Recognition of a histone by a helical minibinder

The target was a histone, and the starting design was a three-helix minibinder of 77 residues. All structures and binding outcomes described here come from computation, and none from experiment.

Target sequence: MAPTEPAESETVRKRIDEGIDESAMESVLEDVHGETPHEDAAGALSAVAAEEAAEIAEQASARARRRNREITPEDVAKAAEARRKQWRMGRHYGP

Starting design: SKLKEYLESSYNKQIKILEEEGFTSLAEAIKEEKKTVMEEVEEEGEGEGISIDTIIIALAYNGAATYIVSAALASKS

The predicted pose of the binder on its target:
Amino acid sequence: MAPTEPAESETVRKRIDEGIDESAMESVLEDVHGETPHEDAAGALSAVAAEEAAEIAEQASARARRRNREITPEDVAKAAEARRKQWRMGRHYGP
Amino acid sequence: SKLKEYLESSYNKQIKILEEEGFTSLAEAIKEEKKTVMEEVEEEGEGEGISIDTIIIALAYNGAATYIVSAALASKS
């Protein structure tokens, strides 16, 4: 029996991507860049953000599975904390 | 900053809905995440400008929170 995580991960990423407002992403990039971004940039930002968000959800799911229960708010909070910690370390570690 | 406006609006909507639906513990967890994310965005923005990596990670935290809120609401109905 194949694990459900691959199908769940794809479904989670898809739902997250559908919830990200691409128009808002264009506004964010324009604010940071100082001019209208390339037409593909907002979609790329949305896709990358959705992929990272899916990683957080997968870590929360793994935490819940180890405890033999459904995902709880604490699972998400702990996963997000761990990803935030990696985010800060990644910035210092960079090339 | 548009990023701060977006994140604040999104987190506040999530928190309001959760409190109205009785998910008080989740609402508090989201409030803590919002505070941490907003502080990180502000800190980097005060420096040499916010990096694209920071924008992506902040949006990812917010997106995961939005997903979990949606899942919690769906499970109740």
């Amino acid at each position: 029996m194949a694990p459900t995580e691959p199908a769940e991960s794809e479904t989670v990423r898809k739902r997250i991507d559908e919830g990200i407002d691409e128009s808002a992403m264009e506004s964010v990039l324009e604010d940071v860049h100082g001019e209208t971004p390339h037409e593909d940039a907002a979609g790329a930002l949305s896709a990358v953000a959705a992929e990272e968000a899916a990683e957080i959800a997968e870590q929360a799911s793994a935490r819940a599975r180890r405890r033999n229960r459904e995902i709880t708010p604490e699972d998400v909070a702990k996963a997000a904390e761990a990803r935030r910690k990696q985010w800060r370390m990644g910035r210092h570690y960079g090339p | 900053s548009k990023l701060k406006e977006y994140l604040e609006s999104s987190y506040n909507k999530q928190i309001k809905i959760l409190e109205e639906e009785g998910f008080t513990s989740l609402a508090e967890a989201i409030k803590e995440e919002k505070k941490t994310v907003m502080e990180e965005v502000e800190e980097e923005g005060e420096g040499e400008g916010i990096s694209i990596d920071t924008i992506i990670i902040a949006l990812a935290y917010n997106g995961a929170a939005t997903y979990i809120v949606s899942a919690a609401l769906a499970s109740k109905s």

The binder laid its third helix across a largely helical surface. Its Ile55, Ile56 and Leu59 gathered around target Leu45, its Ala60 and Ala64 faced target Ala53, and its Tyr67 and Ile68 reached target Val12 and Val76, respectively. The first helix covered the target from Ala24 to Asp31, and the second touched target Pro73. All mutations below are in the binder.

In the first round, A60I gave a lower predicted affinity than the starting design. Binder Ala60 had rested against target Glu52 and Ala53, and the variant could not be placed reliably. A branched side chain probably needed more room than these closely apposed helices allowed.

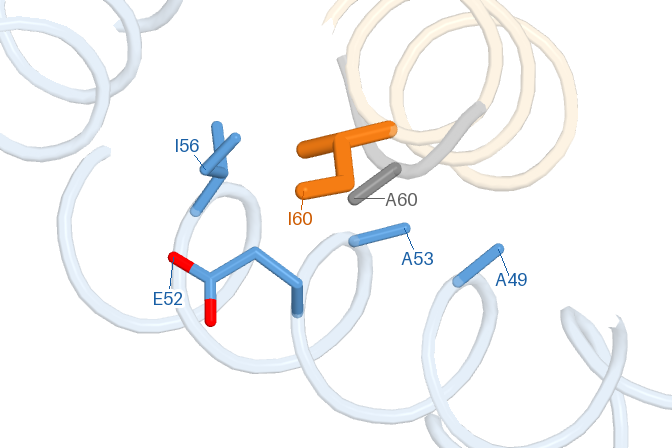
A60I beside target Ala49, Glu52, Ala53 and Ile56, with the old side chain gray, the new one orange and target residues blue. Here and below, any dashes link polar atoms that lie close in one sampled model; the text follows the consensus of the predictions, so the two can differ.

For Y6R/A60P, the computed affinity declined from the running best. No dependable binding mode emerged. Arginine removed a ring that had covered target Ala24 and Met25, while proline probably disturbed the third helix. Either could have been responsible.

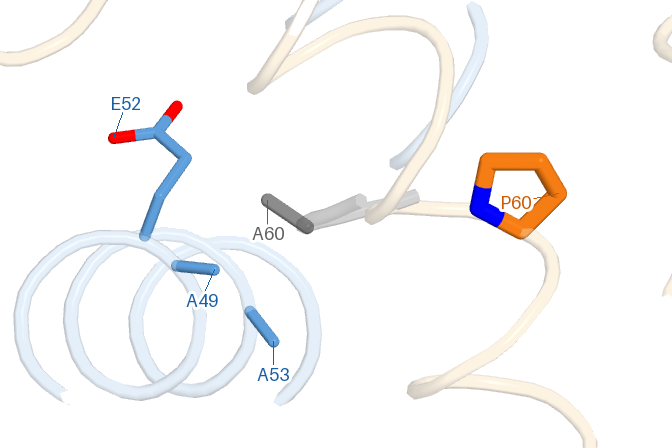
A60P, laid onto the earlier design's pose, near target Ala49, Glu52 and Ala53.

Between G63A and the running best, the predicted advantage went to the variant. Glycine had only grazed target Ile16 and Ala53, whereas alanine met target Ile20. The added methyl group plausibly filled a small hydrophobic gap and steadied the helix. G63A was kept.

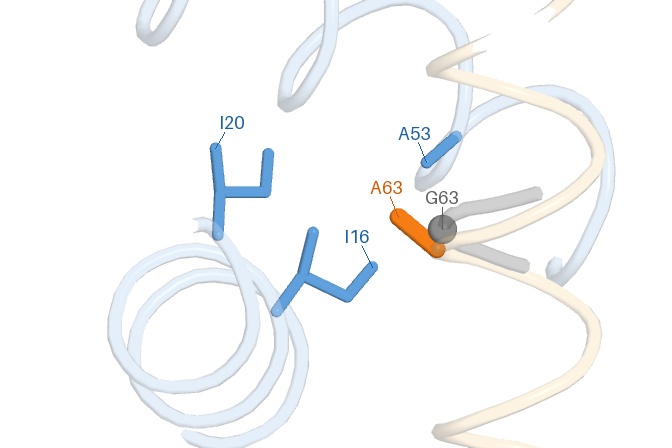
G63A with target Ile16, Ile20 and Ala53.

The I50F/Y61M variant was expected to bind about as well as the running best. Phenylalanine touched target Val32, as isoleucine had. Methionine stayed against target Ala80 and Arg84 but gave up tyrosine's hydrogen bonds to their backbone and its contact with target Ile56. Those interactions were either dispensable or offset, and neither mutation was retained.

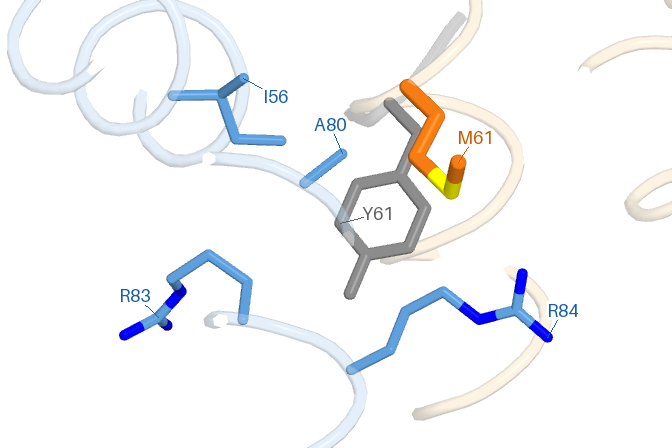
Y61M with target Ile56, Ala80, Arg83 and Arg84.

With E44M, the modelled affinity was lower. Binder Glu44 had formed a salt bridge with target Arg91, which neutral methionine cannot make, and the variant's placement became uncertain. Charge pairing at this edge of the interface seemed to matter.

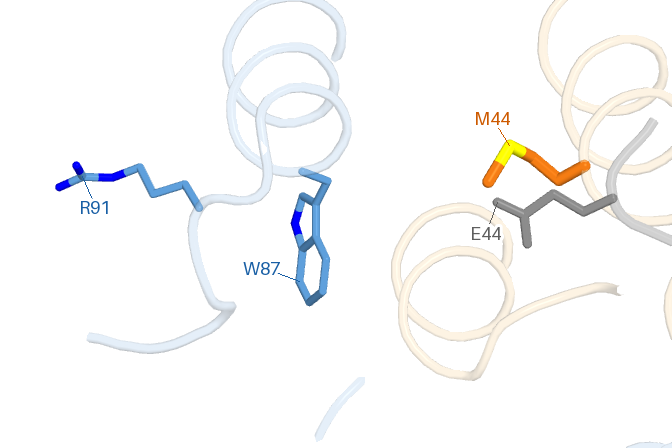
E44M near target Trp87 and Arg91.

Against the running best, I57F won on predicted binding. Isoleucine had touched target Trp87; phenylalanine lay against target Arg84, while binder Ile56 took up the tryptophan contact. An aromatic face suits the long, flat-ended arginine side chain, which may have outweighed binder Tyr61 losing touch with target Ile56 and Arg84. I57F was carried forward.

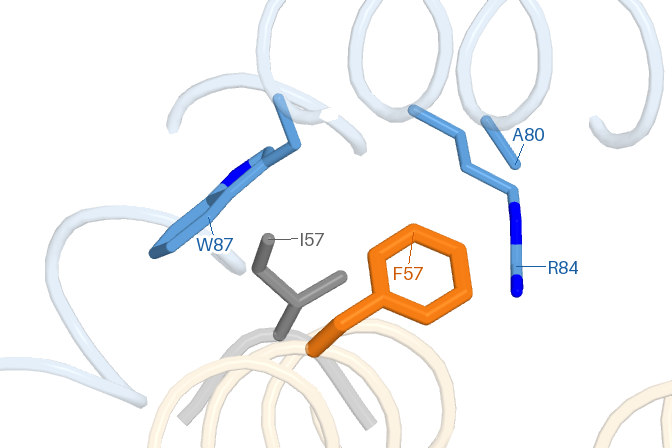
I57F with target Ala80, Arg84 and Trp87.

Introduced next, I68L left the predicted affinity essentially unchanged. Leucine preserved the contacts with target Ile71 and Val76 and added Pro73. This hydrophobic patch apparently accepted either isomer, and isoleucine stayed.

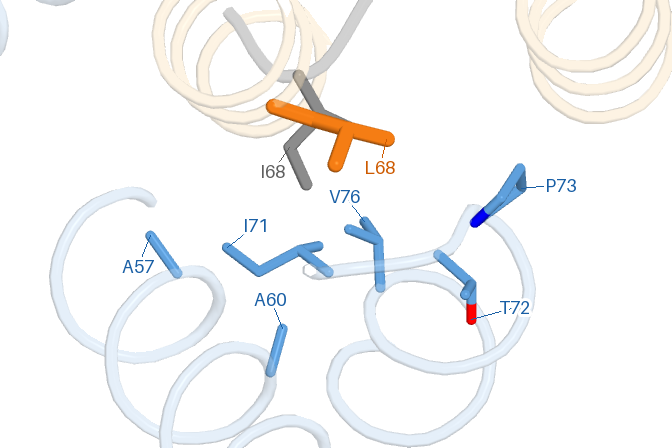
I68L with target Ala57, Ala60, Ile71, Thr72, Pro73 and Val76.

The computed affinity of T66Y/I68L improved on the running best. Threonine had made no lasting contact, but tyrosine reached target Glu18 and Gly19, where the absence of a glycine side chain lets a ring approach the backbone. Leucine spread over target Ile71, Thr72, Pro73 and Val76, and binder Thr54 gained a hydrogen bond to target Arg84. Since I68L alone had been neutral, tyrosine was the likelier source of the gain. Both were adopted.

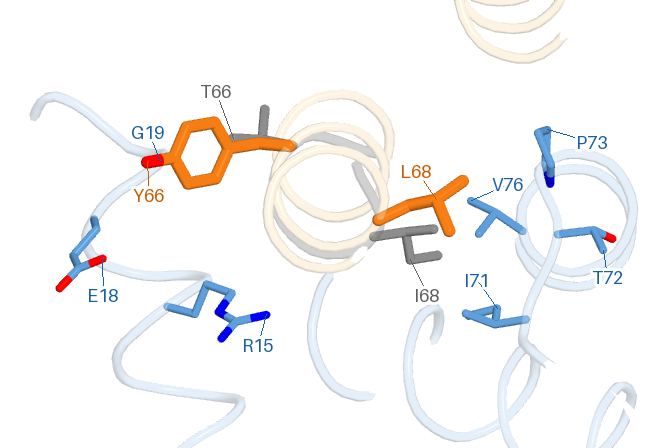
T66Y/I68L with target Arg15, Glu18, Gly19, Ile71, Thr72, Pro73 and Val76.

Comparing Y67L with the running best produced a near tie in predicted binding. Leucine held target Val12, Arg15 and Ile16, relinquishing only Ala57. Nonpolar surface thus seemed sufficient here without a ring. The mutation was not taken up in this round.

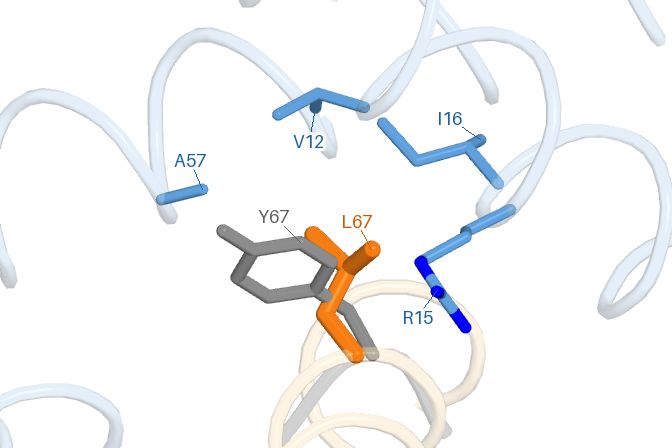
Y67L with target Val12, Arg15, Ile16 and Ala57.

The L68W variant was expected to bind far more weakly. Tryptophan kept target Ile71 and Val76 but exchanged Thr72 and Pro73 for target Ala60. Farther away, binder Thr54 lost its hydrogen bond, and binder Phe57 and Tyr61 lost contact with target Ala80 and Ala77, respectively. The large indole may have levered the helix out of its seat.

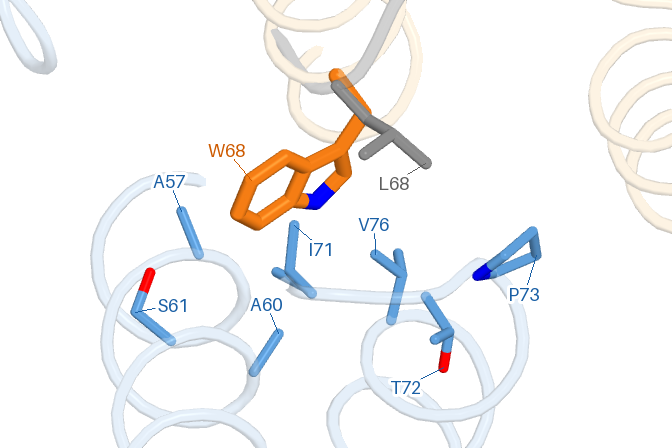
L68W with target Ala57, Ala60, Ser61, Ile71, Thr72, Pro73 and Val76.

For I56Y, the modelled affinity was much lower. Binder Ile56 had sat against target Val48, and with tyrosine there the complex had no well-defined arrangement. A long, rigid ring with a polar tip was probably a poor match for this aliphatic site.

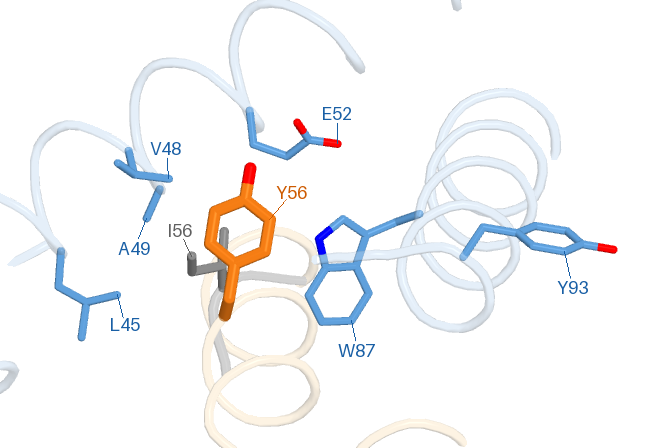
I56Y with target Leu45, Val48, Ala49, Glu52, Trp87 and Tyr93.

Against the running best, L26A/I56L/Y66N lost heavily on predicted binding. Alanine let go of target Pro73, asparagine abandoned target Glu18 and Gly19, and binder Tyr6 lost its hydrogen bonds to the backbone of target Gly19 and Asp21. Leucine at position 56 actually extended its reach from target Val48 to Leu45 and Ala49. The two shortened side chains were therefore the more plausible causes, though none of the mutations was tested alone.

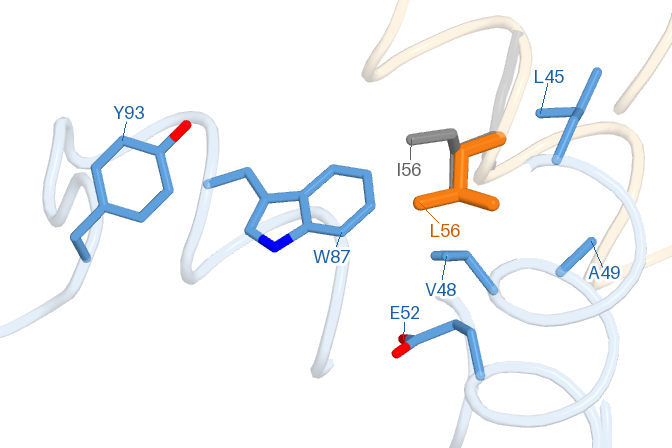
I56L with target Leu45, Val48, Ala49, Glu52, Trp87 and Tyr93.

Together, Y61R/A64V/A71E raised the predicted affinity. At position 64, alanine had touched only target Ile56, whereas valine also engaged Ala53, Ala57 and Val76. Arginine kept target Ala80 but shed tyrosine's contacts with Val76 and Ala77, and glutamate found no steady partner. Better filling by valine is an attractive explanation, but the credit could not be divided. All three entered the running best.

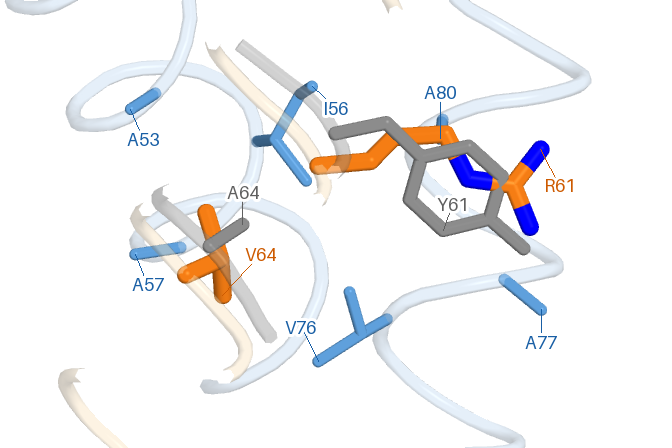
A64V and Y61R with target Ala53, Ile56, Ala57, Val76, Ala77 and Ala80.

With A29G/Y67L, computed binding rose above the running best. Glycine largely withdrew from target Pro73, leucine matched tyrosine's contacts with target Val12 and Arg15, and binder Ser70 newly touched Arg15. Y67L had been neutral in an earlier background, so glycine or the changed surroundings may have mattered; the contacts offer no clear explanation. Both mutations were kept.

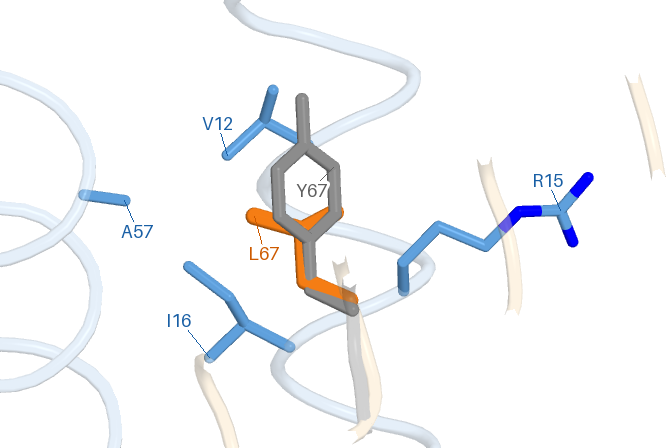
Y67L with target Val12, Arg15, Ile16 and Ala57.

Between A60N and the running best, the prediction strongly favored the running best. Alanine's fit against target Glu52 and Ala53 gave way to an unresolved binding mode. Polar asparagine had now fared poorly, as had nonpolar isoleucine, suggesting that size was the shared problem.

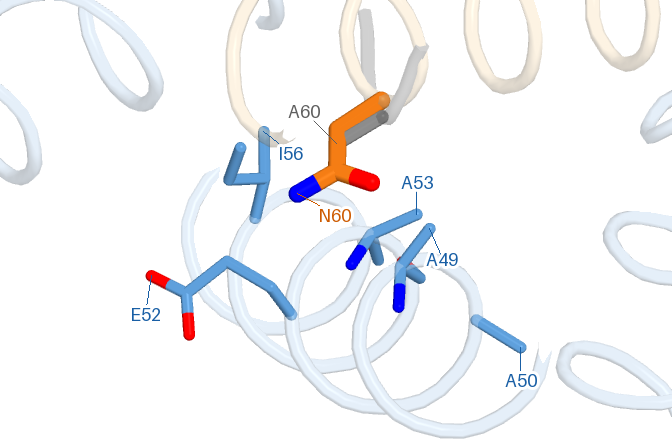
A60N with target Ala49, Ala50, Glu52, Ala53 and Ile56.

The E33K/N62E variant was expected to bind much less tightly. Lysine pressed closer to target Pro73 and Ala77 than glutamate had, while position 62 still only brushed target Gly19. Binder Ile30 lost target Pro73, and binder Val64 lost target Ala57. Lysine may have displaced its neighbors, or the new glutamate may have been repelled by the acidic residues around Gly19, but the contacts did not settle this.

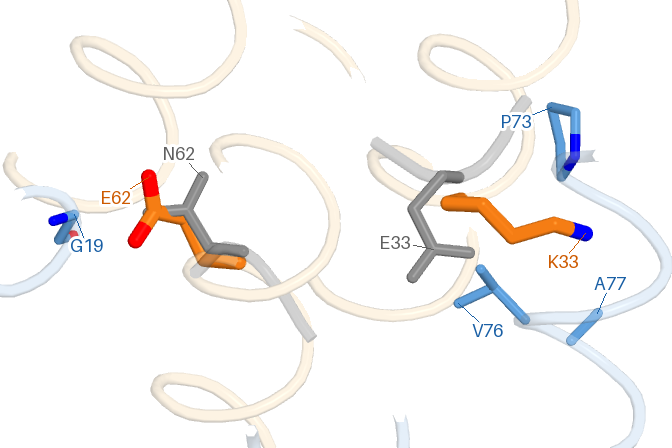
E33K/N62E with target Gly19, Pro73, Val76 and Ala77.

For K2Y, the modelled affinity was about the same. Tyrosine retained lysine's contacts with target Ser27, Val28 and Asp31 and added Ala24. The backbone hydrogen bond to Asp31 also survived, which may explain the tolerance of so different a side chain. Lysine remained.

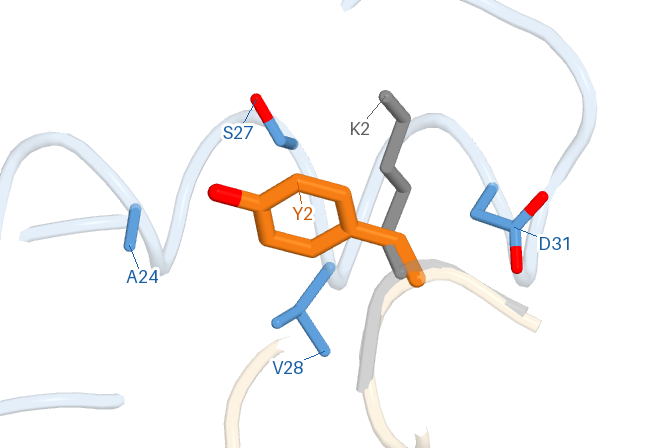
K2Y with target Ala24, Ser27, Val28 and Asp31.

Against the running best, Y6D/E40R/I55V fell far behind in predicted binding. Binder Tyr6 had covered target Asp21, Ala24 and Met25 and hydrogen-bonded to the backbone of Gly19 and Asp21; aspartate scarcely reached the surface. Arginine turned a salt bridge with target Arg84 into a meeting of like charges. Valine kept target Leu45 but fell short of Val32. Each mutation removed something plausibly useful, so none could be singled out.

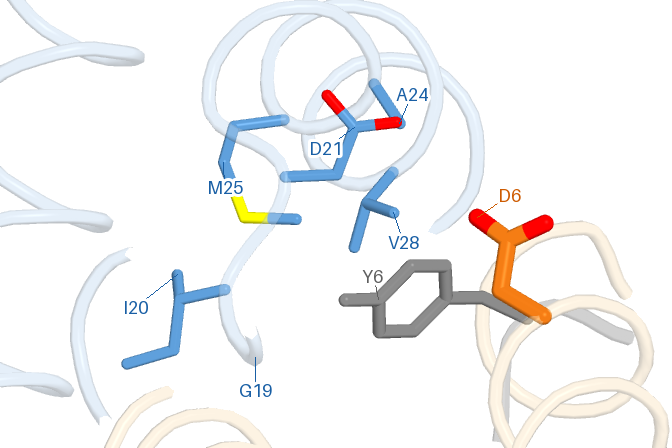
Y6D with target Gly19, Ile20, Asp21, Ala24, Met25 and Val28.

Introducing Y6K/N62Y sharply reduced the predicted affinity. Lysine touched only target Ala24 and made none of Tyr6's hydrogen bonds. The new tyrosine at position 62 met target Gly19 and Ile20, yet binder Lys2 lost its packing against target Val28 and Asp31, and binder Ile50 left target Val32. Losing Tyr6 may have loosened this flank, although crowding at position 62 could also have contributed.

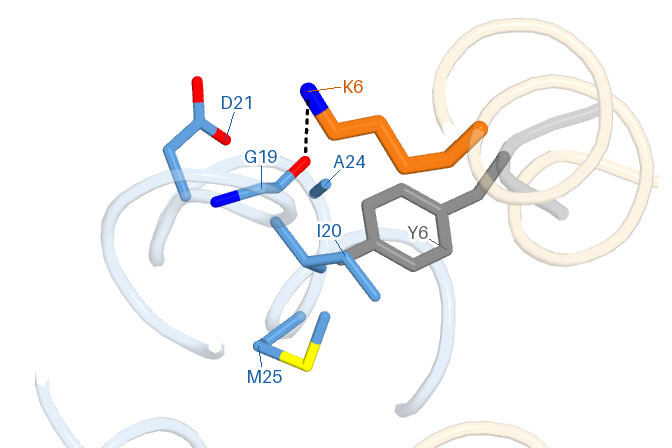
Y6K with target Gly19, Ile20, Asp21, Ala24 and Met25.

The best design overall was A29G/I57F/Y61R/G63A/A64V/T66Y/Y67L/I68L/A71E. It was predicted to bind far better than the starting design, through a confidently modelled interface.

Final design: SKLKEYLESSYNKQIKILEEEGFTSLAEGIKEEKKTVMEEVEEEGEGEGISIDTIIFALARNAVAYLLVSEALASKS

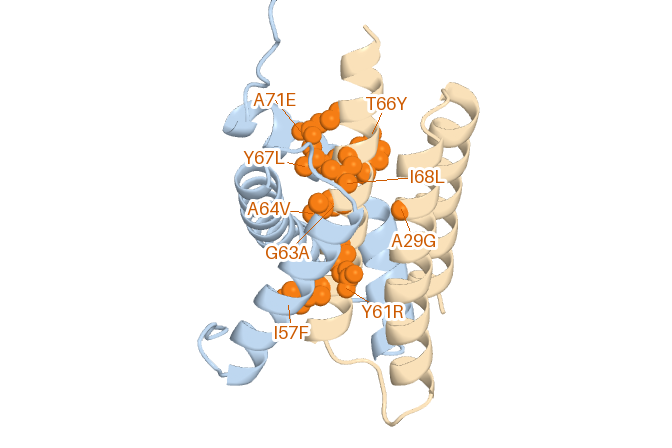
The final complex, with the target pale blue, the binder pale orange and side chains that differ from the start as orange spheres.

For this target, the predictions favor a hydrophobic third helix whose side chains are closely sized to the surface. Binder Ile55, Ile56 and Leu59 supply aliphatic packing around target Val32, Leu45, Val48 and Ala49. Position 60 is best left as alanine opposite target Glu52 and Ala53, while alanine at 63 meets target Ile20 and valine at 64 fits beside target Ile56 and Val76. Position 67 accepts leucine or tyrosine, and 68 leucine or isoleucine. Aromatic rings are favored at 57, by target Arg84 and Trp87, and at 66, over target Glu18 and Gly19.

At the margins, the models favor keeping binder Tyr6 against the target loop at Asp21, and binder Glu40 and Glu44 paired with target Arg84, although Tyr6 and Glu40 were only changed alongside other residues. They argue against enlarging position 60, placing tyrosine at 56 or tryptophan at 68, and removing the acidic partners of the target's arginines.